# Reading an antibody interface on a HicB family protein

A phenylalanine on a β-strand, ringed by antibody side chains, marks this site on a HicB family protein from Lichenibacterium minor. The binder is an antibody Fv with a heavy chain (HC) and a light chain (LC). Every structure and binding effect described here is inferred by computation, and none is measured.

Target sequence: MKPYIGIVHHDAGSAYGVTFPDASGCFSASDTIDDVFVTAEEALGLWLETAAAEMSAIPQPRDLSVLRCDAHWVESFADAAFVIAVPSPARAFHVAA

Starting design: VH: QVQLVQSGAEVKKPGSSVKVSCKASGGRLSNYMISWVRQAPGQGLEWMGWIFLKFRARNYAQKFQGRVIITADESSNTAYMELNSLKSEDTAVYYCAKNRQPNSTSKVYIGAGPLDIWGQGTMVTVSS VL: DIVLTQTPLSLPVSLGDQASISCRSSQSVAEIGGYRPLHWYLQKPGQSPKLLIYKTSNRASGVPDRFSGSGSGTDFTLKISRVEAEDLGVYFCSQTNVGLPETFGAGTKLELK

Predicted starting complex, target first:
């Protein structure tokens, strides 16, 4: 499964906020840049588990080039601190046996 | 305690637009998901969409996609809902409401949650 | 979209009665972190709705313990052990499932006989 694009915003004096254009209602917040990816991966994993239980079809992740042209997200990308690609966490339940 | 105060009642003609404001006090609006819900006279409640300014995120109900614009202005601590191409069926009381969400200490947010603080409502009447 | 069907639509009571309102969803209200996101609101005449019960059974701040919520899957219930005059109004259930639009039941009017 392709990774989900996360848009990261960081206002001065506040946490790093991540939103996922293709995972509506999934957000993560981190106090430090070092924690951004781990916290985003945790949020996406929970969202996918819950969405699998509720939805007949889970929205598939779109490429960054497509998302940058989506009028819904243009302002969010313009104001982003950076953008991340978060893998589907089917591997997130893979722990050392 | 957060409070939400909305702009006053409006009378509009079909085909025009309305923009309802929702000013927050007792907290920064950017820290909250703000939802818009309407109620036609004698009817139930209908969700229109939400904005979560902290995450630069919005979501609109399919029924209103293309006609509704939800925005927020951090400097004035105010959210807005604009509804275009008004029809008589759009006559309703329009509410803004704050979704119950953990504040800045939560690391993971999933779903909208219930609406724990509501504005007083704004009556919009659409008649020719 | 998830359709929430409330019954009854009108519930006439005498003060002191026990009252029970049903909310049935068109599909399961999925569990998130051990809770189901089914909520209850009370709207008194001329007022905004007010959150009463959230996540099936949690009372919002200031809500008296005569109100209780329960349910799972598709069937949810709000109970009032002893109705008081301040409890009169319209009760709405709602759901906030992940990835789906929020929806509301049509309401149940709690009114005096």
């Amino acid at each position: 499964m392709k990774p989900y694009i996360g848009i990261v915003h960081h206002d001065a004096g506040s946490a790093y906020g991540v939103t996922f254009p293709d995972a509506s209602g999934c957000f993560s917040a981190s106090d430090t840049i070092d924690d951004v990816f781990v916290t985003a991966e945790e949020a996406l994993g929970l969202w996918l588990e819950t969405a699998a239980a509720e939805m007949s079809a889970i929205p598939q992740p779109r490429d960054l080039s497509v998302l940058r042209c989506d009028a819904h997200w243009v302002e969010s990308f313009a104001d982003a601190a950076f953008v991340i690609a978060v893998p589907s966490p089917a591997r997130a339940f893979h722990v050392a046996a | 305690q957060v409070q939400l105060v909305q702009s006053g009642a409006e009378v509009k003609k079909p085909g025009s637009s309305v923009k309802v404001s929702c000013k927050a006090s007792g907290g920064r609006l950017s820290n909250y998901m703000i939802s818009w819900v309407r109620q036609a006279p004698g009817q139930g409640l209908e969700w229109m969409g939400w904005i979560f300014l902290k995450f630069r995120a919005r979501n609109y109900a399919q029924k209103f996609q293309g006609r509704v614009i939800i925005t927020a202005d951090e400097s004035s601590n105010t959210a807005y809902m604009e509804l275009n191409s008004l029809k008589s069926e759009d006559t309703a009381v329009y509410y803004c409401a704050k979704n119950r969400q953990p504040n800045s200490t939560s690391k993971v947010y999933i779903g909208a949650g219930p609406l724990d603080i509501w504005g007083q409502g704004t009556m919009v009447t659409v008649s020719s | 979209d998830i359709v929430l069907t409330q019954t009854p639509l009108s519930l006439p009571v005498s003060l002191g009665d026990q009252a029970s309102i049903s909310c049935r969803s068109s599909q399961s209200v999925a569990e998130i972190g051990g809770y189901r996101p089914l909520h209850w609101y009370l709207q008194k005449p001329g007022q905004s709705p007010k959150l009463l019960i959230y996540k099936t059974s949690n009372r919002a701040s200031g809500v008296p313990d005569r109100f209780s919520g329960s349910g799972s899957g598709t069937d949810f219930t709000l109970k009032i052990s002893r109705v008081e005059a301040e409890d009169l109004g319209v009760y709405f259930c709602s759901q906030t499932n992940v990835g789906l639009p929020e929806t509301f039941g049509a309401g149940t009017k709690l009114e005096l006989k």

Numbering runs sequentially along each chain, and residues without an HC or LC label belong to the target. The phenylalanine is Phe27, surrounded by HC Met33, HC Trp50, HC Phe52, HC Phe55, HC Ala57 and HC Tyr109. CDR-H3 pairs its backbone with Gly25, Phe27 and Ala29, while the light chain meets the helix bearing Trp47, Thr50 and Glu54. Each round modifies the current lead, the best design so far.

## The Phe27 strand and the neighbouring helix

Round 1 changes HC Phe52 to His, HC Arg56 to Pro and HC Tyr109 to Asn. The variant is far inferior by the score. In the current lead, the two aromatic rings rest against Phe27, and the arginine forms salt bridges with Asp11 and Asp79. The variant cannot be placed reliably on the target, so its contacts are unknown. Lost packing, lost charge and a proline-constrained loop could each contribute.

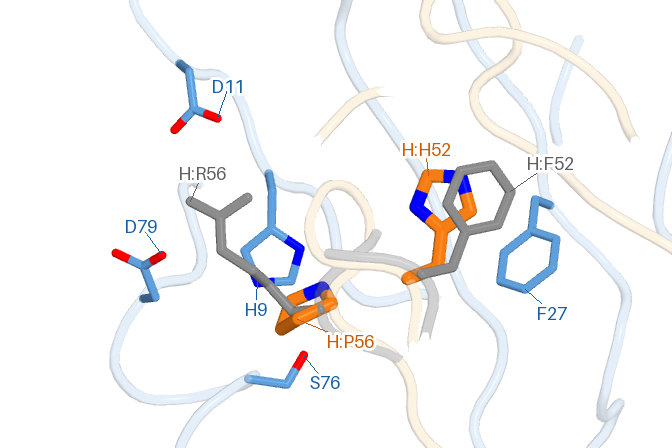
HC Arg56 to Pro and HC Phe52 to His are overlaid on the earlier pose, with old side chains gray, new ones orange, and target His9, Asp11, Phe27, Ser76 and Asp79 blue. The close-ups each come from a single predicted structure, whose polar contacts are dashed; a bond that most other predictions lack is treated as absent in the text.

Round 2 changes LC Ile32 to Val and comes out about level in the prediction. Isoleucine lies against Thr50, whereas valine, one carbon smaller, only grazes it. This contact seems to tolerate trimming, and the current lead stays.

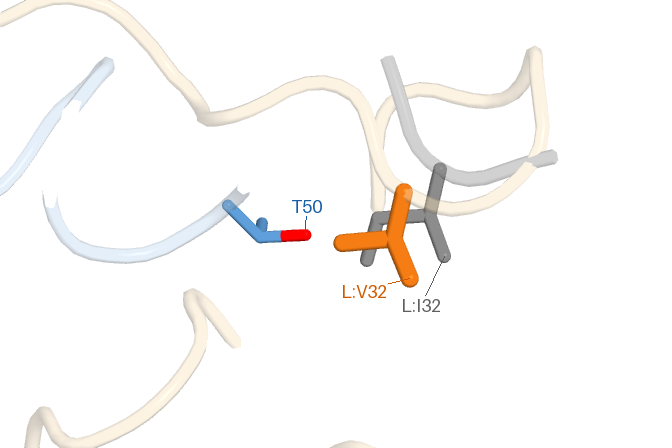
LC Ile32 to Val is shown beside target Thr50.

In round 3, HC Phe55 to Val comes out behind in the prediction. The ring covers Gly17, Val18, Phe27 and Ser28, but valine reaches only Gly17 and Phe27. HC Ala57 also loses Phe27, and Ser24 trades a hydrogen bond with HC Asn59 for one with LC Gly99. Valine is probably too small to cover this surface.

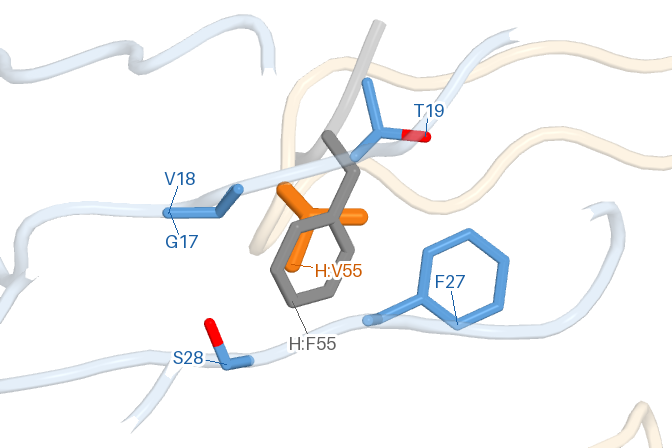
HC Phe55 to Val is shown with target Gly17, Val18, Thr19, Phe27 and Ser28.

Round 4 tries HC Phe55 to Tyr, which is far inferior by the score. Tyrosine keeps Gly17 and Phe27 but exchanges Val18 and Ser28 for Ala15 and Ala29, and HC Ile110 loses Cys26. The added hydroxyl may lack room or a polar partner, unsettling the ring.

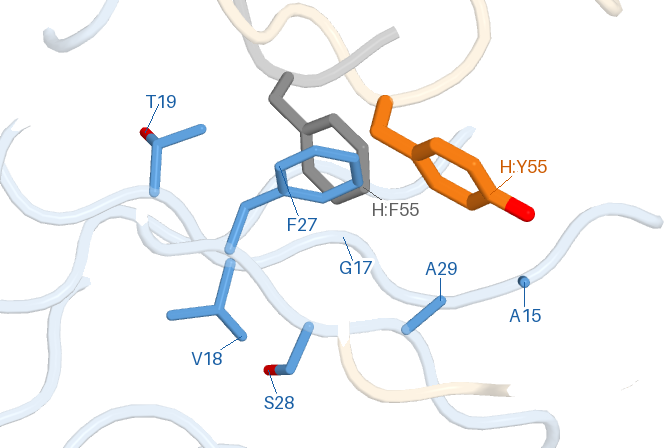
HC Phe55 to Tyr is shown among target Ala15, Gly17, Val18, Phe27, Ser28 and Ala29.

With HC Ser106 to Gly, round 5 is roughly tied by the score and is not adopted. Either residue merely brushes Ala29, so the serine side chain appears to add little.

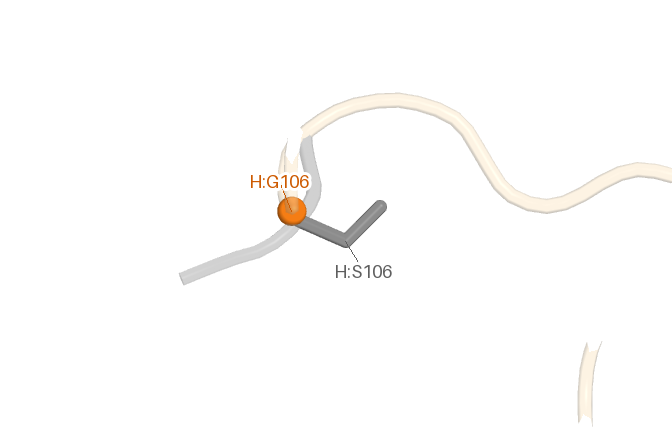
HC Ser106 to Gly is shown with no target residue near enough to draw.

## The Trp47 patch and the rim of Phe27

Round 6 combines HC Tyr109 to Leu, HC Ile110 to Thr and LC Leu100 to Tyr. It comes out far behind in the prediction. HC Leu109 preserves the backbone hydrogen bond and packing with Phe27, and LC Tyr100 adds contact with Glu54. However, HC Ile110 fills a nonpolar patch formed by Cys26, Ala43, Leu46 and Trp47, of which threonine retains only Trp47. Underfilling this patch is a plausible cause, though the change is not isolated.

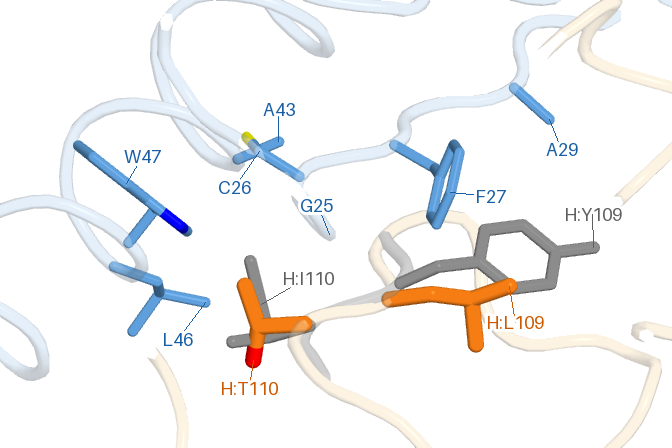
HC Ile110 to Thr and HC Tyr109 to Leu are shown with target Cys26, Phe27, Ala43, Leu46 and Trp47.

Round 7 changes HC Trp50 to Phe, HC Ala57 to Phe and HC Ile110 to Thr, and by the score it is far inferior. Both new rings touch Phe27, but threonine only skims Gly25 and Phe27. The binder shifts on the target, and HC Arg58 loses its salt bridge to Glu75 and its hydrogen bond to His72. Reshaping the cluster around Phe27 and vacating the patch may both matter.

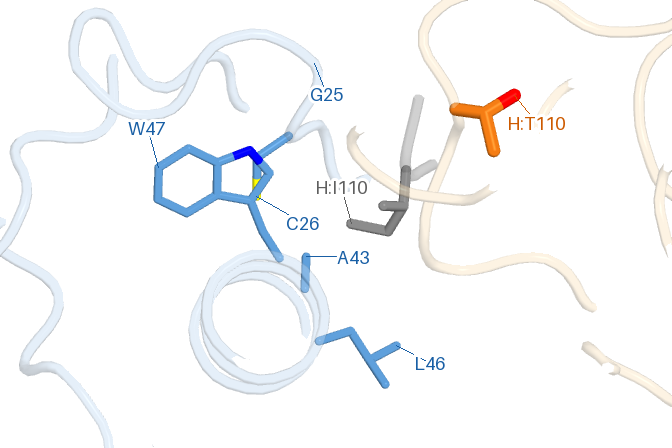
HC Ile110 to Thr is shown with target Gly25, Cys26, Ala43, Leu46 and Trp47.

HC Phe52 to Glu, in round 8, comes out behind in the prediction. Glutamate still lies against Phe27, and HC Arg56 gains a backbone hydrogen bond to Ser76. A contact can persist while its chemistry worsens: a carboxylate is costly to shield from water and probably suits Phe27 less than another ring does.

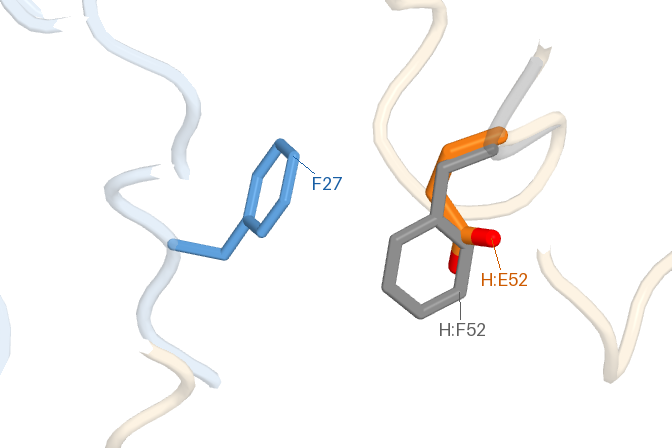
HC Phe52 to Glu is shown next to target Phe27.

## The helix face around Leu46

Round 9 changes LC Gly33 to Leu, and the variant is superior by the score. Glycine has no consistent contact with the target, whereas leucine settles against Leu46. HC Lys107 also gains contact with Thr39. The benefit likely comes from covering more nonpolar helix surface while preserving the existing interface. This variant replaces the starting design as the current lead.

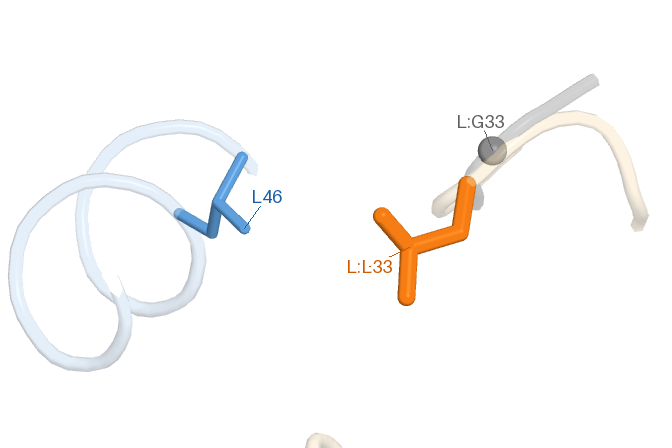
LC Gly33 to Leu is shown beside target Leu46.

Round 10 brings together HC Val108 to Ile, LC Ile32 to Val and LC Asn97 to Ser. It comes out ahead in the prediction, and all three changes join the current lead. HC Ile108 meets Glu42 and Ala43 as valine does, perhaps more snugly, and LC Val32 keeps Thr50. LC Ser97 has less contact with Glu54 than asparagine does, while the backbone of LC Gly99 gains a hydrogen bond to that glutamate. Contacts with Thr39 and Met55 disappear. These mixed effects do not identify which change helps.

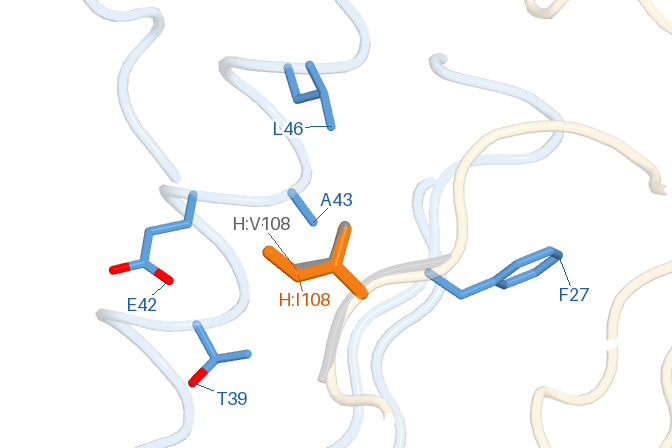
HC Val108 to Ile is shown with target Phe27, Thr39, Glu42, Ala43 and Leu46.

## The strand surface, nonpolar patch and acidic edge

Round 11 applies HC Phe55 to Tyr to the current lead and again comes out far behind in the prediction. Phenylalanine here touches Gly17, Phe27 and Ser28, and tyrosine gives up Ser28. That small difference hardly explains so large a penalty, but the same outcome in two backgrounds suggests that the hydroxyl is poorly accommodated.

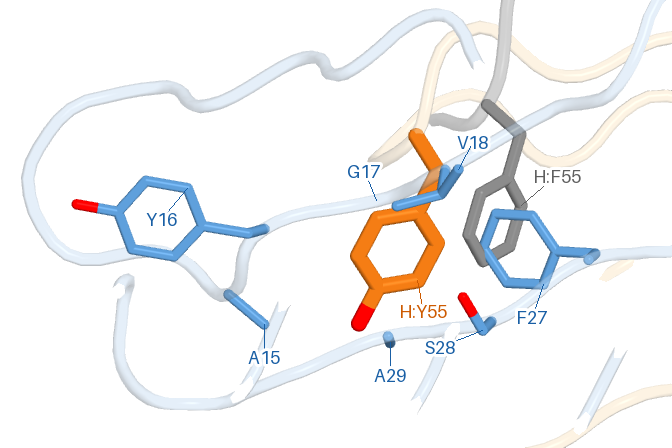
HC Phe55 to Tyr is shown near target Ala15, Tyr16, Gly17, Val18, Phe27, Ser28 and Ala29.

In round 12, the changes are HC Ile110 to Asn, LC Ala30 to Tyr and LC Glu31 to Thr. The result is far inferior by the score. LC Tyr30 trades alanine's contact with Glu54 for packing and a hydrogen bond at Ala53, LC Thr31 stays peripheral, and LC Gly99 loses its bond to Glu54. HC Asn110 retains only Trp47, suggesting again that a polar residue serves the patch poorly.

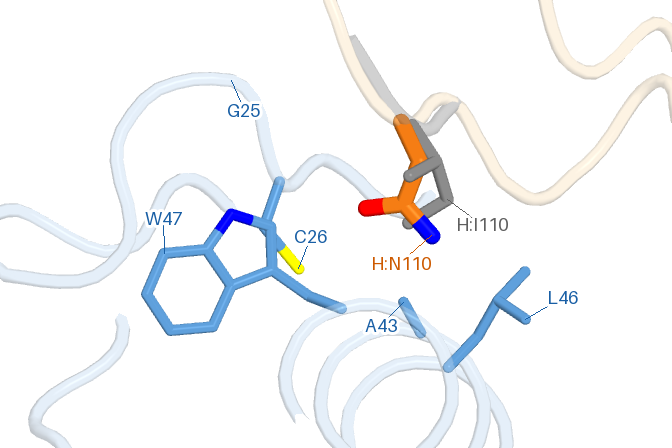
HC Ile110 to Asn is shown with target Gly25, Cys26, Ala43, Leu46 and Trp47.

Round 13 changes HC Met33 to Val, HC Phe55 to Trp and HC Arg56 to Thr, and it falls far behind in the prediction. No dependable binding arrangement emerges, so only the old contacts offer clues. Two neighbours of Phe27 change size, one shrinking and one growing, while Asp11 and Asp79 lose their positive partner. Any of these could be responsible.

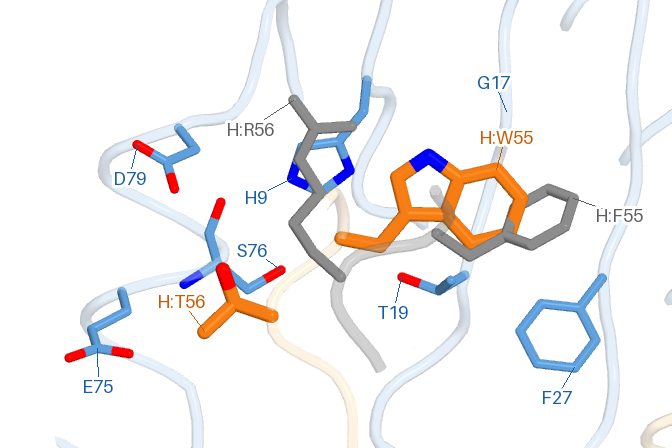
HC Phe55 to Trp and HC Arg56 to Thr are shown with target His9, Gly17, Phe27, Ser76 and Asp79.

Round 14 pairs HC Ile110 to Leu with two reversions, HC Ile108 to Val and LC Ser97 to Asn. By the score, it is inferior. HC Leu110 keeps Cys26, Leu46 and Trp47 but misses Ala43, while HC Val108 retains Glu42 and Ala43. LC Asn97 regains Glu54 and LC Leu100 regains Met55, yet LC Leu33 leaves Leu46 and LC Gly99 loses its hydrogen bond. Leucine's branching may fit less well, or the reversions may undo the earlier gain.

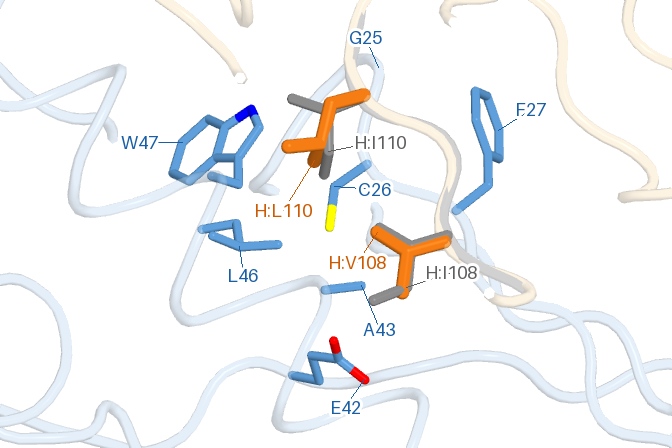
HC Ile110 to Leu and HC Ile108 to Val are shown with target Cys26, Glu42, Ala43, Leu46 and Trp47.

Round 15 changes HC Arg56 to Ala and comes out far behind in the prediction. Arginine lies along His9 and Ser76 and pairs its charge with Asp11 and Asp79, whereas alanine touches only Ser76. Because this change is made alone, it points directly to the arginine, whose reach and positive charge presumably suit this acidic edge.

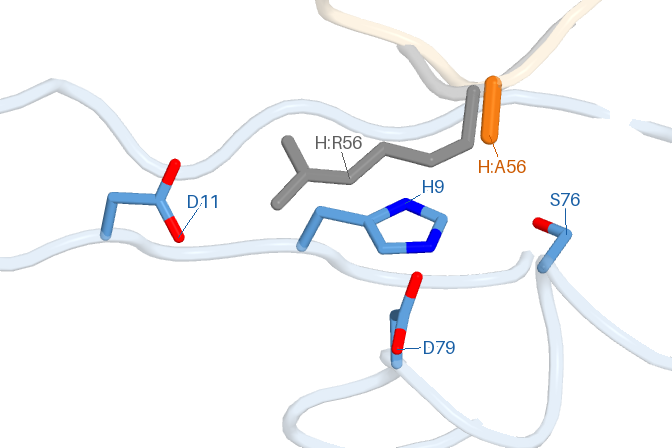
HC Arg56 to Ala is shown with target His9, Asp11, Ser76 and Asp79.

## The whole interface

The best design by the score is the one from round 10, and its interface is predicted with confidence. It carries HC Val108 to Ile, LC Ile32 to Val, LC Gly33 to Leu and LC Asn97 to Ser.

Final design: VH: QVQLVQSGAEVKKPGSSVKVSCKASGGRLSNYMISWVRQAPGQGLEWMGWIFLKFRARNYAQKFQGRVIITADESSNTAYMELNSLKSEDTAVYYCAKNRQPNSTSKIYIGAGPLDIWGQGTMVTVSS VL: DIVLTQTPLSLPVSLGDQASISCRSSQSVAEVLGYRPLHWYLQKPGQSPKLLIYKTSNRASGVPDRFSGSGSGTDFTLKISRVEAEDLGVYFCSQTSVGLPETFGAGTKLELK

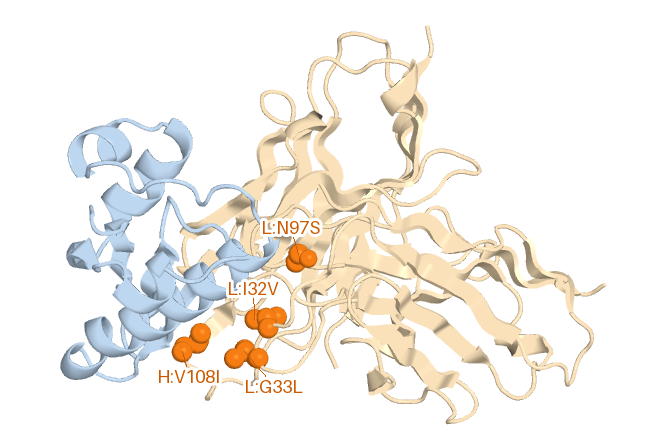
The final complex shows the target in pale blue and the binder in pale orange, with side chains that differ from the start as orange spheres.

The predictions favor a nonpolar, largely aromatic enclosure for Phe27, including HC Phe52 and especially HC Phe55, alongside backbone pairing between CDR-H3 and the target strand. At the acidic edge they favor the long, positive side chain of HC Arg56. Along the helix they favor hydrophobic coverage, with LC Leu33 against Leu46 and, on evidence from combined changes only, HC Ile110 in the Trp47 patch. HC Ile108, LC Val32 and LC Ser97 are favored as a set.

Modest trimming appears tolerable at LC position 32 and HC position 106. For predicted binding, the things to avoid are a negative charge at HC position 52, a smaller or hydroxyl-bearing replacement for HC Phe55, loss of the arginine facing Asp11 and Asp79, and probably any small polar residue in place of HC Ile110.